Researcher: How does a binder grip a site where methionine, isoleucine and aromatic side chains lie among charged and polar groups? It has to cover the greasy surface without leaving buried charges unpaired. Here the target is a DUF5348 domain-containing protein from Eubacteriales, and the binder is a nanobody.

The target sequence: MKQGTLFYDEKNKRYDFHYIDGNGGKRDYGGINCGEVFEFRLNEVWIPARVEMGIDRKWYLVGLPGLKLDGLEVRIE

The starting nanobody: QVQLQESGGGLVQAGGSLRLSCAASGNSISNYPSGWYRQAPGKERELVAGIDRAGVLKYADSVKGRFTISRDNAKNTVYLQMNSLKPEDTAVYYCAVFDLRGGNDGDFYEYWGQGTQVTVSS

Structure prediction before any mutation:
Amino acid sequence: MKQGTLFYDEKNKRYDFHYIDGNGGKRDYGGINCGEVFEFRLNEVWIPARVEMGIDRKWYLVGLPGLKLDGLEVRIE
Amino acid sequence: QVQLQESGGGLVQAGGSLRLSCAASGNSISNYPSGWYRQAPGKERELVAGIDRAGVLKYADSVKGRFTISRDNAKNTVYLQMNSLKPEDTAVYYCAVFDLRGGNDGDFYEYWGQGTQVTVSS
């Protein structure tokens, strides 16, 4: 389980998050990719959603297009 | 690498219609956000219409209700149907595809066509 908080990586033009690995080391996920499904913590509940980016260069969650991504709690197996 | 070739531009009278095509070679465009930008003389390039991996469509306010973007994955082609054309639609229209594949390098690639001129006379 990789879990962290979304931030925007200006260098790579995508959102990313840090997580603590099984040895206690801080790791980068390595940037989210279009089509990936993560769980996001919304209103105390973990909700699965696919991430996508449009030709306008804006990232969004499918089904939740107005949601601010920066600072969201995220996890993936 | 993706290479893009636009076609379908030309001269048309106001109120007329044109259909732009953007044929892609290389990778399948269904895996990427794609769409159309335009640039009029002395102006910055602006988004006209887009379609993404999820099939979500986006349009500039100035073209909503008049332009329709579509994608034919079998032909690896993106189309822009332009109806009710106005002189202010006069511009060079560019096809674009954005590649944000994951990986160790995290690279973001923008692929652009050469552009096709659309001129709408009053």

Modeller: All structures and outcomes here are computed rather than measured, with each mutation's effect inferred from a predicted interface. Numbering runs sequentially along each chain, without an antibody scheme. Each candidate is compared with the reference, the best design so far.

Researcher: Does S34N+V97T improve binding, or is it a liability?

Modeller: Neither; it's predicted to be neutral. Binder Ser34 in CDR1 and Val97 in CDR3 only graze target Ile55, as do their replacements. These positions seem peripheral enough to tolerate small polar substitutions. The starting design remains the reference.

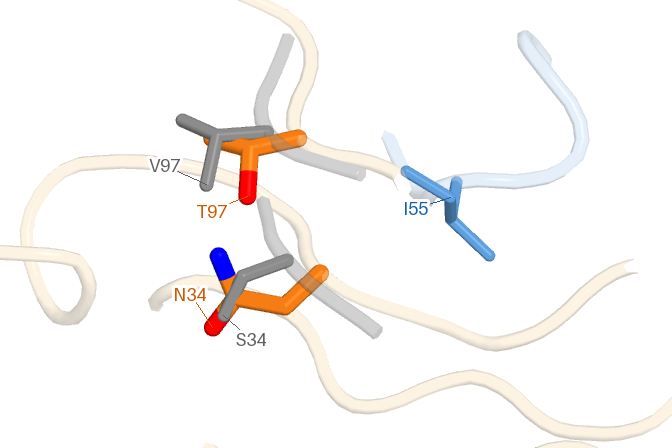
S34N+V97T beside target Ile55, with old side chains in gray, new ones in orange and target residues in blue. Here and below, any dashes link polar atoms that lie close in one sampled model; only those that persist from model to model count as bonds in the text.

Researcher: Tell me plainly whether D52F+E110Y helps or harms binding.

Modeller: It harms predicted binding badly. In the reference, binder Asp52 in CDR2 hydrogen-bonds to target Tyr60 and rests against it, while binder Glu110 in CDR3 forms a salt bridge with target Arg57. With aromatics replacing both acids, the nanobody has no reliable placement. Either loss could be responsible.

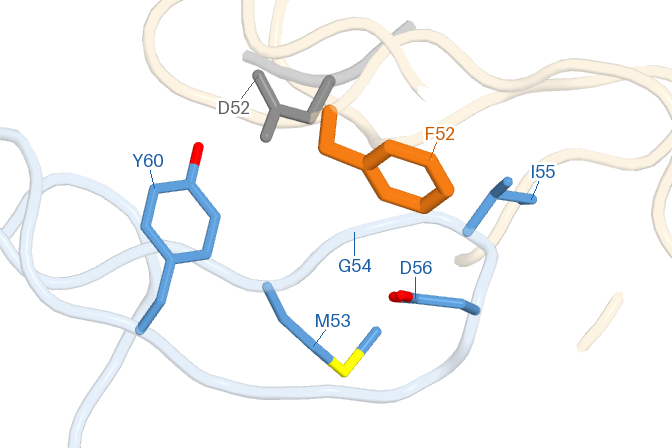
D52F laid onto the earlier design's pose, with target Met53, Gly54, Ile55, Asp56 and Tyr60.

Researcher: Which direction does affinity move with G102V+F108L?

Modeller: Predicted affinity stays put, and so does the reference. In CDR3, binder Gly102's backbone hydrogen bond to target Asn33 gives way to valine packing there. Binder Leu108 keeps the phenylalanine's contact with target Lys13 but loses target Met53. These changes may be minor, or they may cancel.

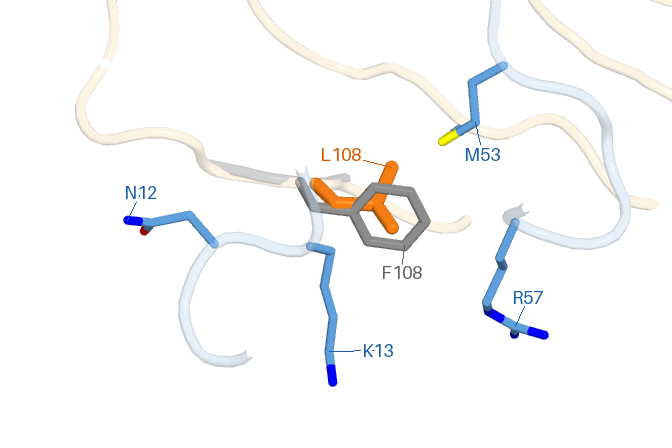
F108L with target Asn12, Lys13, Met53 and Arg57.

Researcher: Should the D52S+E110W candidate bind worse than the reference?

Modeller: Yes, far worse in the prediction, with no dependable binding geometry. Serine may be too short to replace binder Asp52 at target Tyr60, and tryptophan cannot supply the charge that binder Glu110 offers target Arg57. Both acids go together again, so their roles remain entangled.

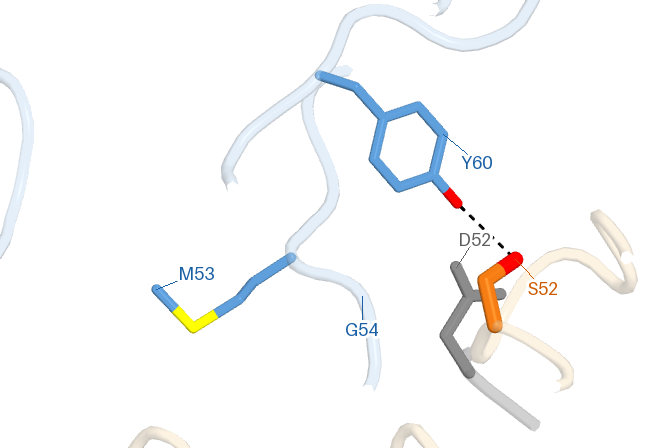
D52S with target Met53, Gly54 and Tyr60.

Researcher: Is G35Y+A96V an improvement or a liability?

Modeller: Neither, as modelled, so it isn't kept. Binder Tyr35 in CDR1 lies against target Ile55 and hydrogen-bonds to its backbone, where glycine hardly reached. But binder Tyr37 loses its own bond to that backbone, and binder Pro33 and position 96 stop packing against the isoleucine. It looks like an exchange of comparable contacts.

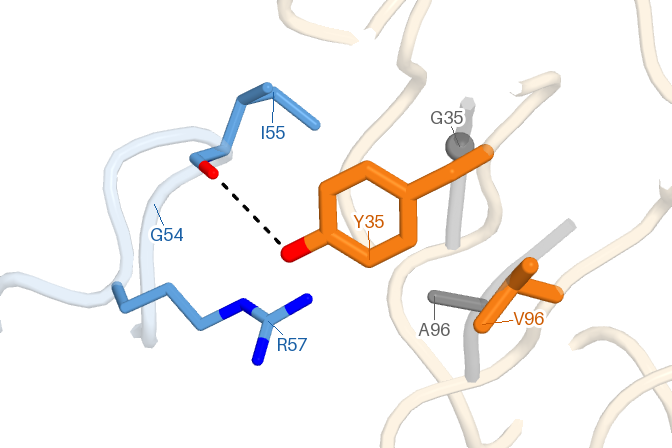
G35Y+A96V with target Gly54, Ile55 and Arg57.

Researcher: Does S34G+D52A help or harm?

Modeller: It harms predicted binding, and the pose becomes uncertain. Alanine cannot make binder Asp52's hydrogen bond to target Tyr60. Binder Glu110 is intact this time, which points toward the aspartate mattering in itself, although glycine at binder position 34 could also loosen CDR1.

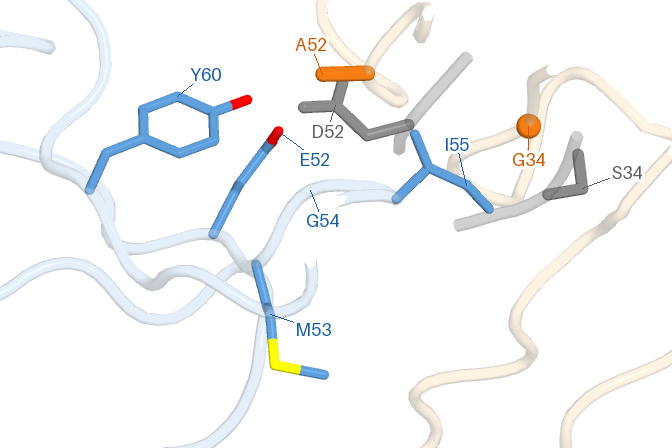
S34G+D52A with target Glu52, Met53, Gly54, Ile55 and Tyr60.

Researcher: Where does affinity go with N104R+G106P?

Modeller: Nowhere, by the prediction. Binder position 104 in CDR3 has no lasting contact as asparagine or arginine, and Pro106 skims target Asn12 and Arg14 just as glycine does. The interface gains nothing evident, and the reference stands.

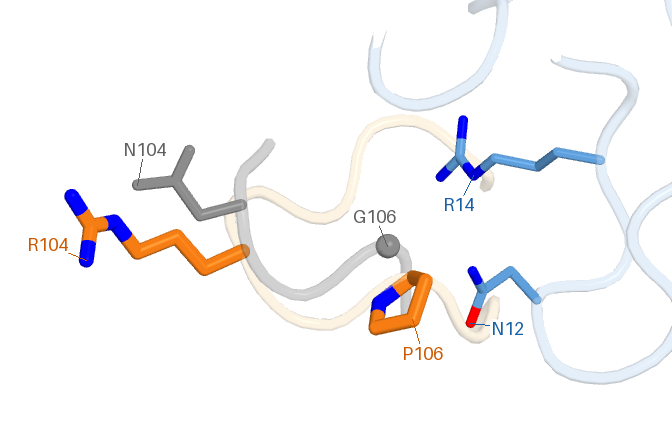
N104R+G106P with target Asn12 and Arg14.

Researcher: Would you expect F98R+G106D to bind worse than the reference?

Modeller: Yes, it's expected to bind far worse. Binder Phe98 in CDR3 sits against target Met53, Ile55 and Arg57. Arginine would bring a positive charge onto that largely greasy patch, beside another positive charge. That is a plausible cause, but no trustworthy pose emerges, and binder Asp106 may contribute.

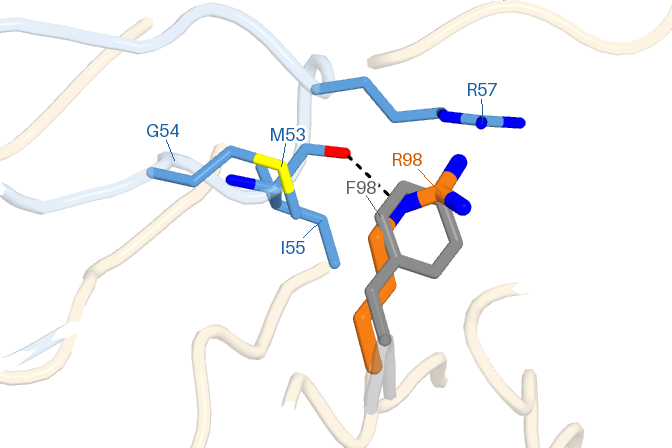
F98R with target Met53, Gly54, Ile55 and Arg57.

Researcher: Does P33I+D107R improve binding, or is it a liability?

Modeller: It improves predicted binding and becomes the reference. Binder Ile33 in CDR1 covers target Met53, Gly54 and Ile55, as proline does, perhaps with a better fit. In CDR3, Arg107 gives up the aspartate's backbone hydrogen bond to target Arg14 and finds no steady partner.

Elsewhere, binder Asp52, Lys58 and Phe108 gain packing against target Gly54, Ile55 and Arg57 respectively, while the binder's framework Tyr37 loses its hydrogen bonds to the target. Contact seems to move toward the loops, but neither mutation can take sole credit.

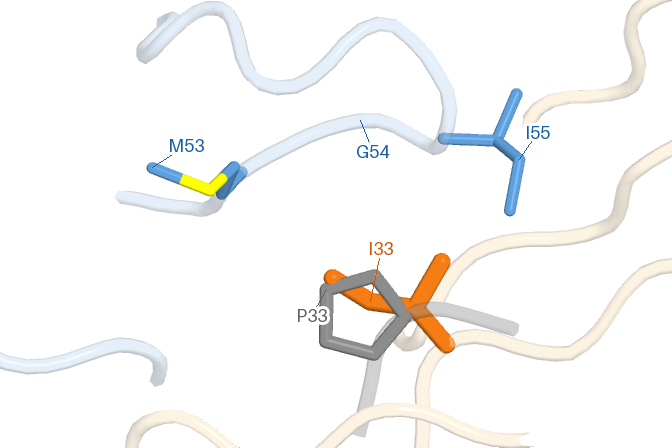
P33I with target Met53, Gly54 and Ile55.

Researcher: Plainly, does G35L+L100W help or harm?

Modeller: It helps in the model, and both mutations carry forward. Binder Leu35 presses against target Ile55, which glycine only brushes. In CDR3, Leu100 touches target Cys34 and Met53 and bonds through its backbone to target Arg14; Trp100 instead lies against target Met53 and Trp59. Some packing is lost elsewhere, including binder Leu47 on target Ile55, but the larger side chains probably bury more nonpolar surface.

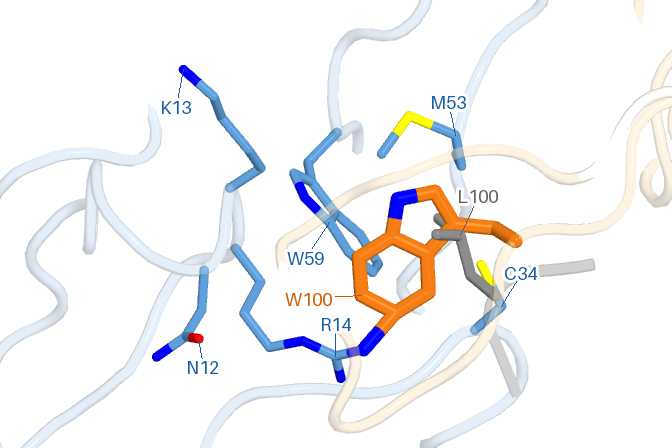
L100W with target Asn12, Lys13, Arg14, Cys34, Met53 and Trp59.

Researcher: Which way does affinity move with G102S+N104S?

Modeller: Upward, as computed, making this the reference. Binder Gly102 merely grazes target Arg14, whereas Ser102 hydrogen-bonds to the backbone of target Asn12 and rests on target Lys13. Binder position 104 stays marginal. Meanwhile binder Trp100 adds target Asn33 and Cys34, and binder Phe98 gains target Met53. The new bond may settle CDR3 so that its aromatics fit better, though the serines' effects aren't separated.

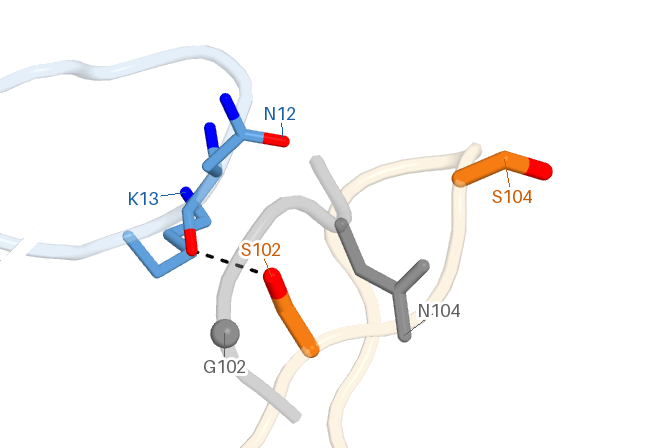
G102S+N104S with target Asn12 and Lys13, the old binder laid onto the new pose.

Researcher: Should L35G+S102D bind worse than this reference?

Modeller: Yes, far worse by prediction, and the pose shifts. Binder Asp102 loses the serine's hold on target Asn12 and Lys13, and binder Phe98 leaves target Met53 and Arg57 for Ile55. A carboxylate cannot donate a hydrogen bond as a hydroxyl can, which may explain it. Binder position 35 only brushes target Ile55 in either design, although removing the leucine could still matter.

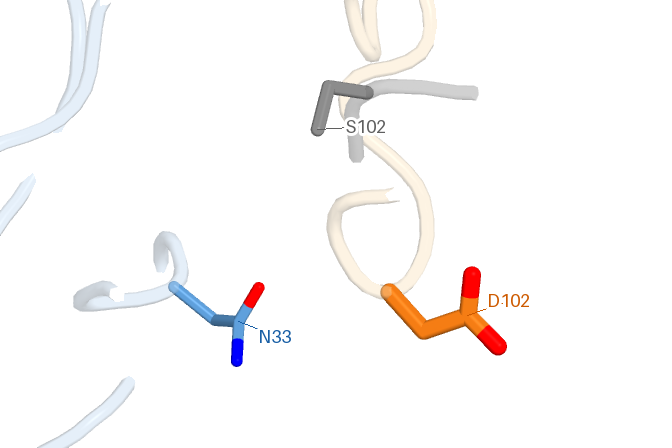
S102D with target Asn33, the old binder laid onto the new pose.

Researcher: Is S102D+D105T a benefit or a liability?

Modeller: A predicted liability. Binder Asp102 again gives up target Asn12 and Lys13, while nearby Thr105 scarcely reaches the target. The CDR3 backbone finds hydrogen bonds to target Arg14 and Asn33, but binder Phe98 and Trp100 lose some packing. With binder Leu35 retained here, suspicion falls more firmly on the aspartate.

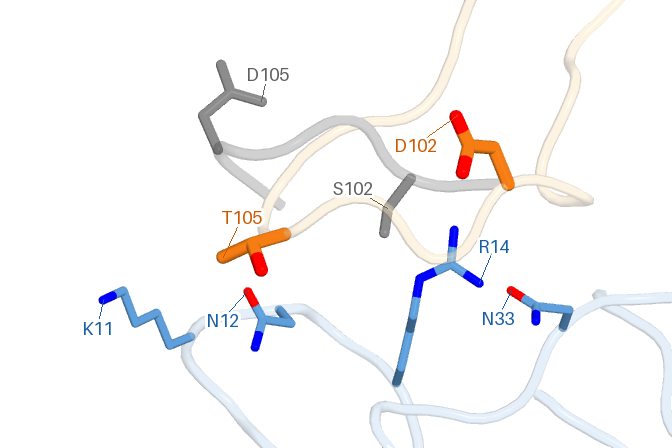
S102D+D105T with target Lys11, Asn12, Arg14 and Asn33, the old binder laid onto the new pose.

Researcher: Tell me whether D52E+R53E helps or harms.

Modeller: It greatly harms modelled binding, leaving no credible pose. Binder Arg53 in CDR2 lies against target Cys34 and forms a salt bridge with target Glu52, so reversing its charge would set acid against acid. Glutamate at binder position 52 keeps the charge, but its extra length may spoil the bond to target Tyr60.

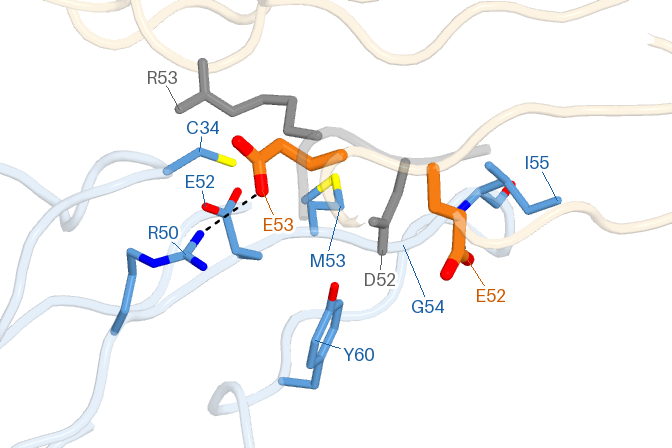
D52E+R53E with target Cys34, Arg50, Glu52, Met53, Gly54, Ile55 and Tyr60.

Researcher: In which direction does W100L+R107D take affinity?

Modeller: Downward, in the prediction. Both mutations restore starting residues. Binder Leu100 keeps target Trp59 and engages target Arg14, but lacks the tryptophan's reach across target Asn33, Cys34 and Met53. Binder Ser102 also loses its hydrogen bond. Since binder position 107 has no stable contact either way, the missing ring is the likelier cause.

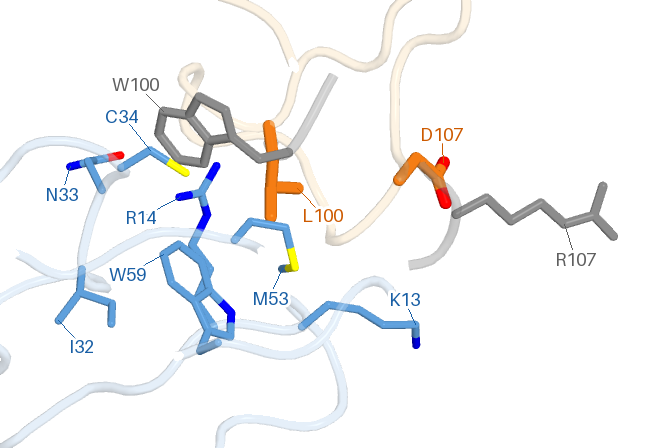
W100L+R107D with target Lys13, Arg14, Ile32, Asn33, Cys34, Met53 and Trp59.

Researcher: Is I33F+V56T likely to bind worse than the reference?

Modeller: Yes, it's predicted to be far worse. Binder Phe33 retains target Met53 and Ile55 and adds Gly54, but in CDR2 the more polar Thr56 loses valine's packing against target Tyr60. Binder Phe98, Trp100 and Ser102 all lose contacts too. The bulky ring may prop the surfaces apart, or the threonine may weaken CDR2's hold.

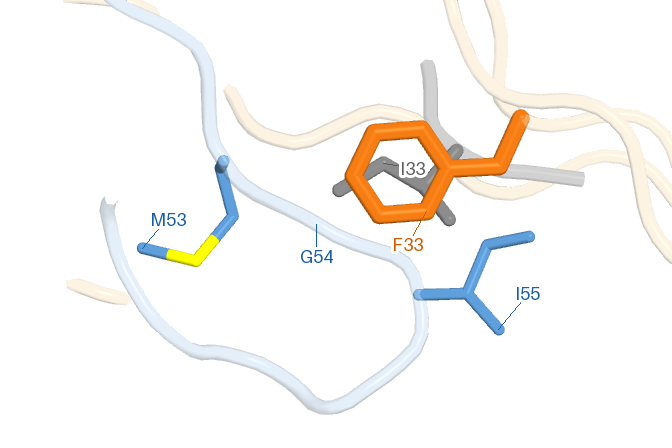
I33F with target Met53, Gly54 and Ile55.

Researcher: Does R53K+G106Y improve binding or detract from it?

Modeller: It detracts heavily from computed binding. Binder Lys53 touches target Glu52 but lacks arginine's salt bridge and its packing on target Cys34. Binder Tyr106 gains a hydrogen bond and packing with target Arg14, yet binder Ser102 loses its bond and Phe98 and Trp100 lose packing. The new contacts apparently don't repay those losses.

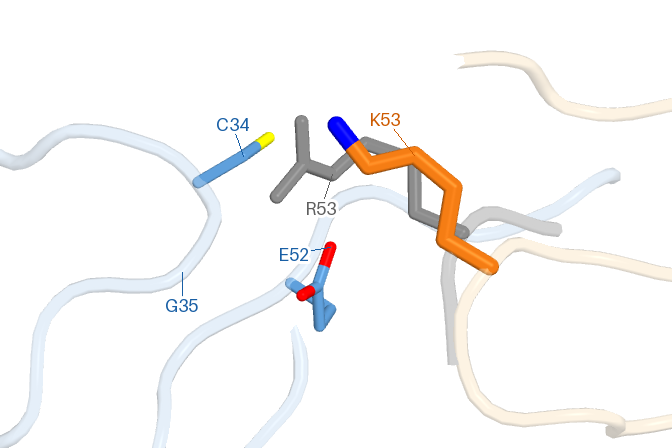
R53K with target Cys34, Gly35 and Glu52.

Researcher: And R53K+E110Q, help or harm?

Modeller: Harm, and a large one in the model. Binder Lys53 hardly meets target Cys34 and Glu52, and binder Gln110 reduces the salt bridge with target Arg57 to a hydrogen bond. Binder Ser102's bond goes as well. Both substitutions look conservative, but this site may need arginine's broad, flat charged group and glutamate's full charge.

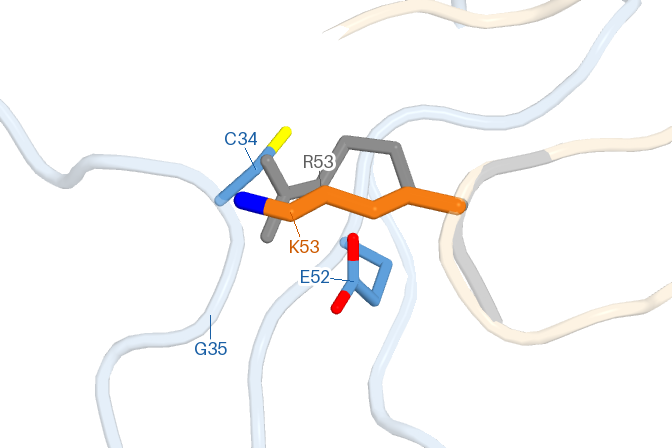
R53K beside target Cys34, Gly35 and Glu52.

Researcher: Which way does V56S+F98H move affinity?

Modeller: Predicted affinity falls. Binder Ser56 only skims target Tyr60, where valine packs, and binder His98 loses target Met53 and barely reaches Arg57. Binder Trp100 also slips off target Asn33, Cys34 and Trp59. Smaller, more polar side chains probably cover this surface less well.

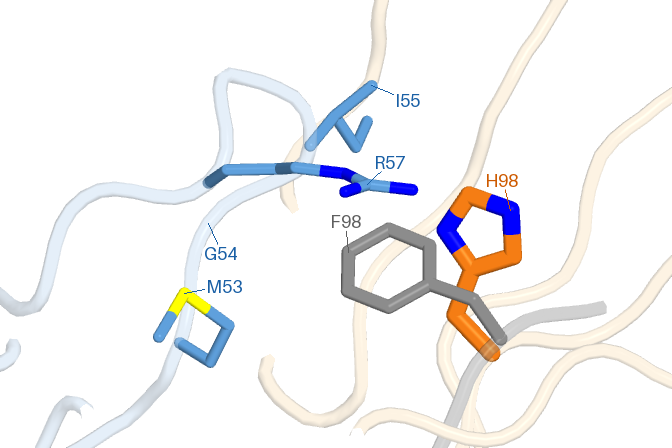
F98H with target Met53, Gly54, Ile55 and Arg57.

Researcher: Which design comes out best overall?

Modeller: The one carrying P33I+G35L+L100W+G102S+N104S+D107R. It is predicted to bind far better than the start, and its interface is modelled with confidence.

Its sequence: QVQLQESGGGLVQAGGSLRLSCAASGNSISNYISLWYRQAPGKERELVAGIDRAGVLKYADSVKGRFTISRDNAKNTVYLQMNSLKPEDTAVYYCAVFDWRSGSDGRFYEYWGQGTQVTVSS

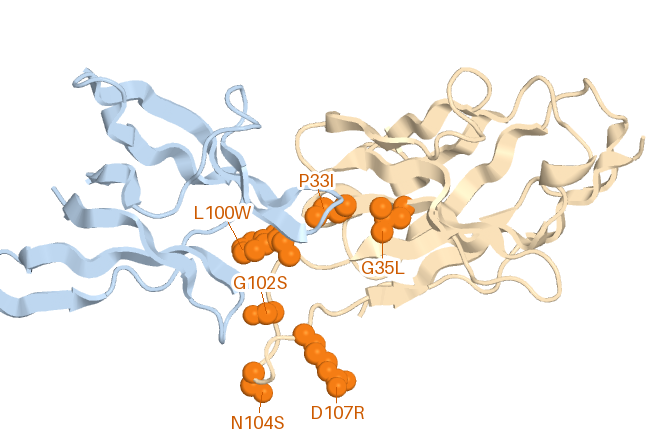
The whole final complex, with the target pale blue, the binder pale orange and side chains that differ from the start as orange spheres.

Researcher: What does this target want from a binder?

Modeller: The predictions favor a nonpolar cover over target Met53 and its neighbours: aliphatic Ile33 and aromatic Phe98 and Trp100 on the binder. Binder Phe108 joins them, though leucine appears tolerated there in the starting background.

Around that cover, they favor closely matched partners. Binder Asp52 and Val56 meet target Tyr60 with a short acid and a small hydrophobe. Binder Arg53 pairs with target Glu52, binder Glu110 pairs with target Arg57, and binder Ser102 offers a small hydroxyl near the backbone of target Asn12.

Because the mutations come in pairs, individual roles remain inferences. Within that limit, the predictions argue against replacing binder Asp52, Arg53 or Glu110, even with close relatives, and against polar residues at binder positions 56 and 98, a bulky ring at 33 or an acid at 102.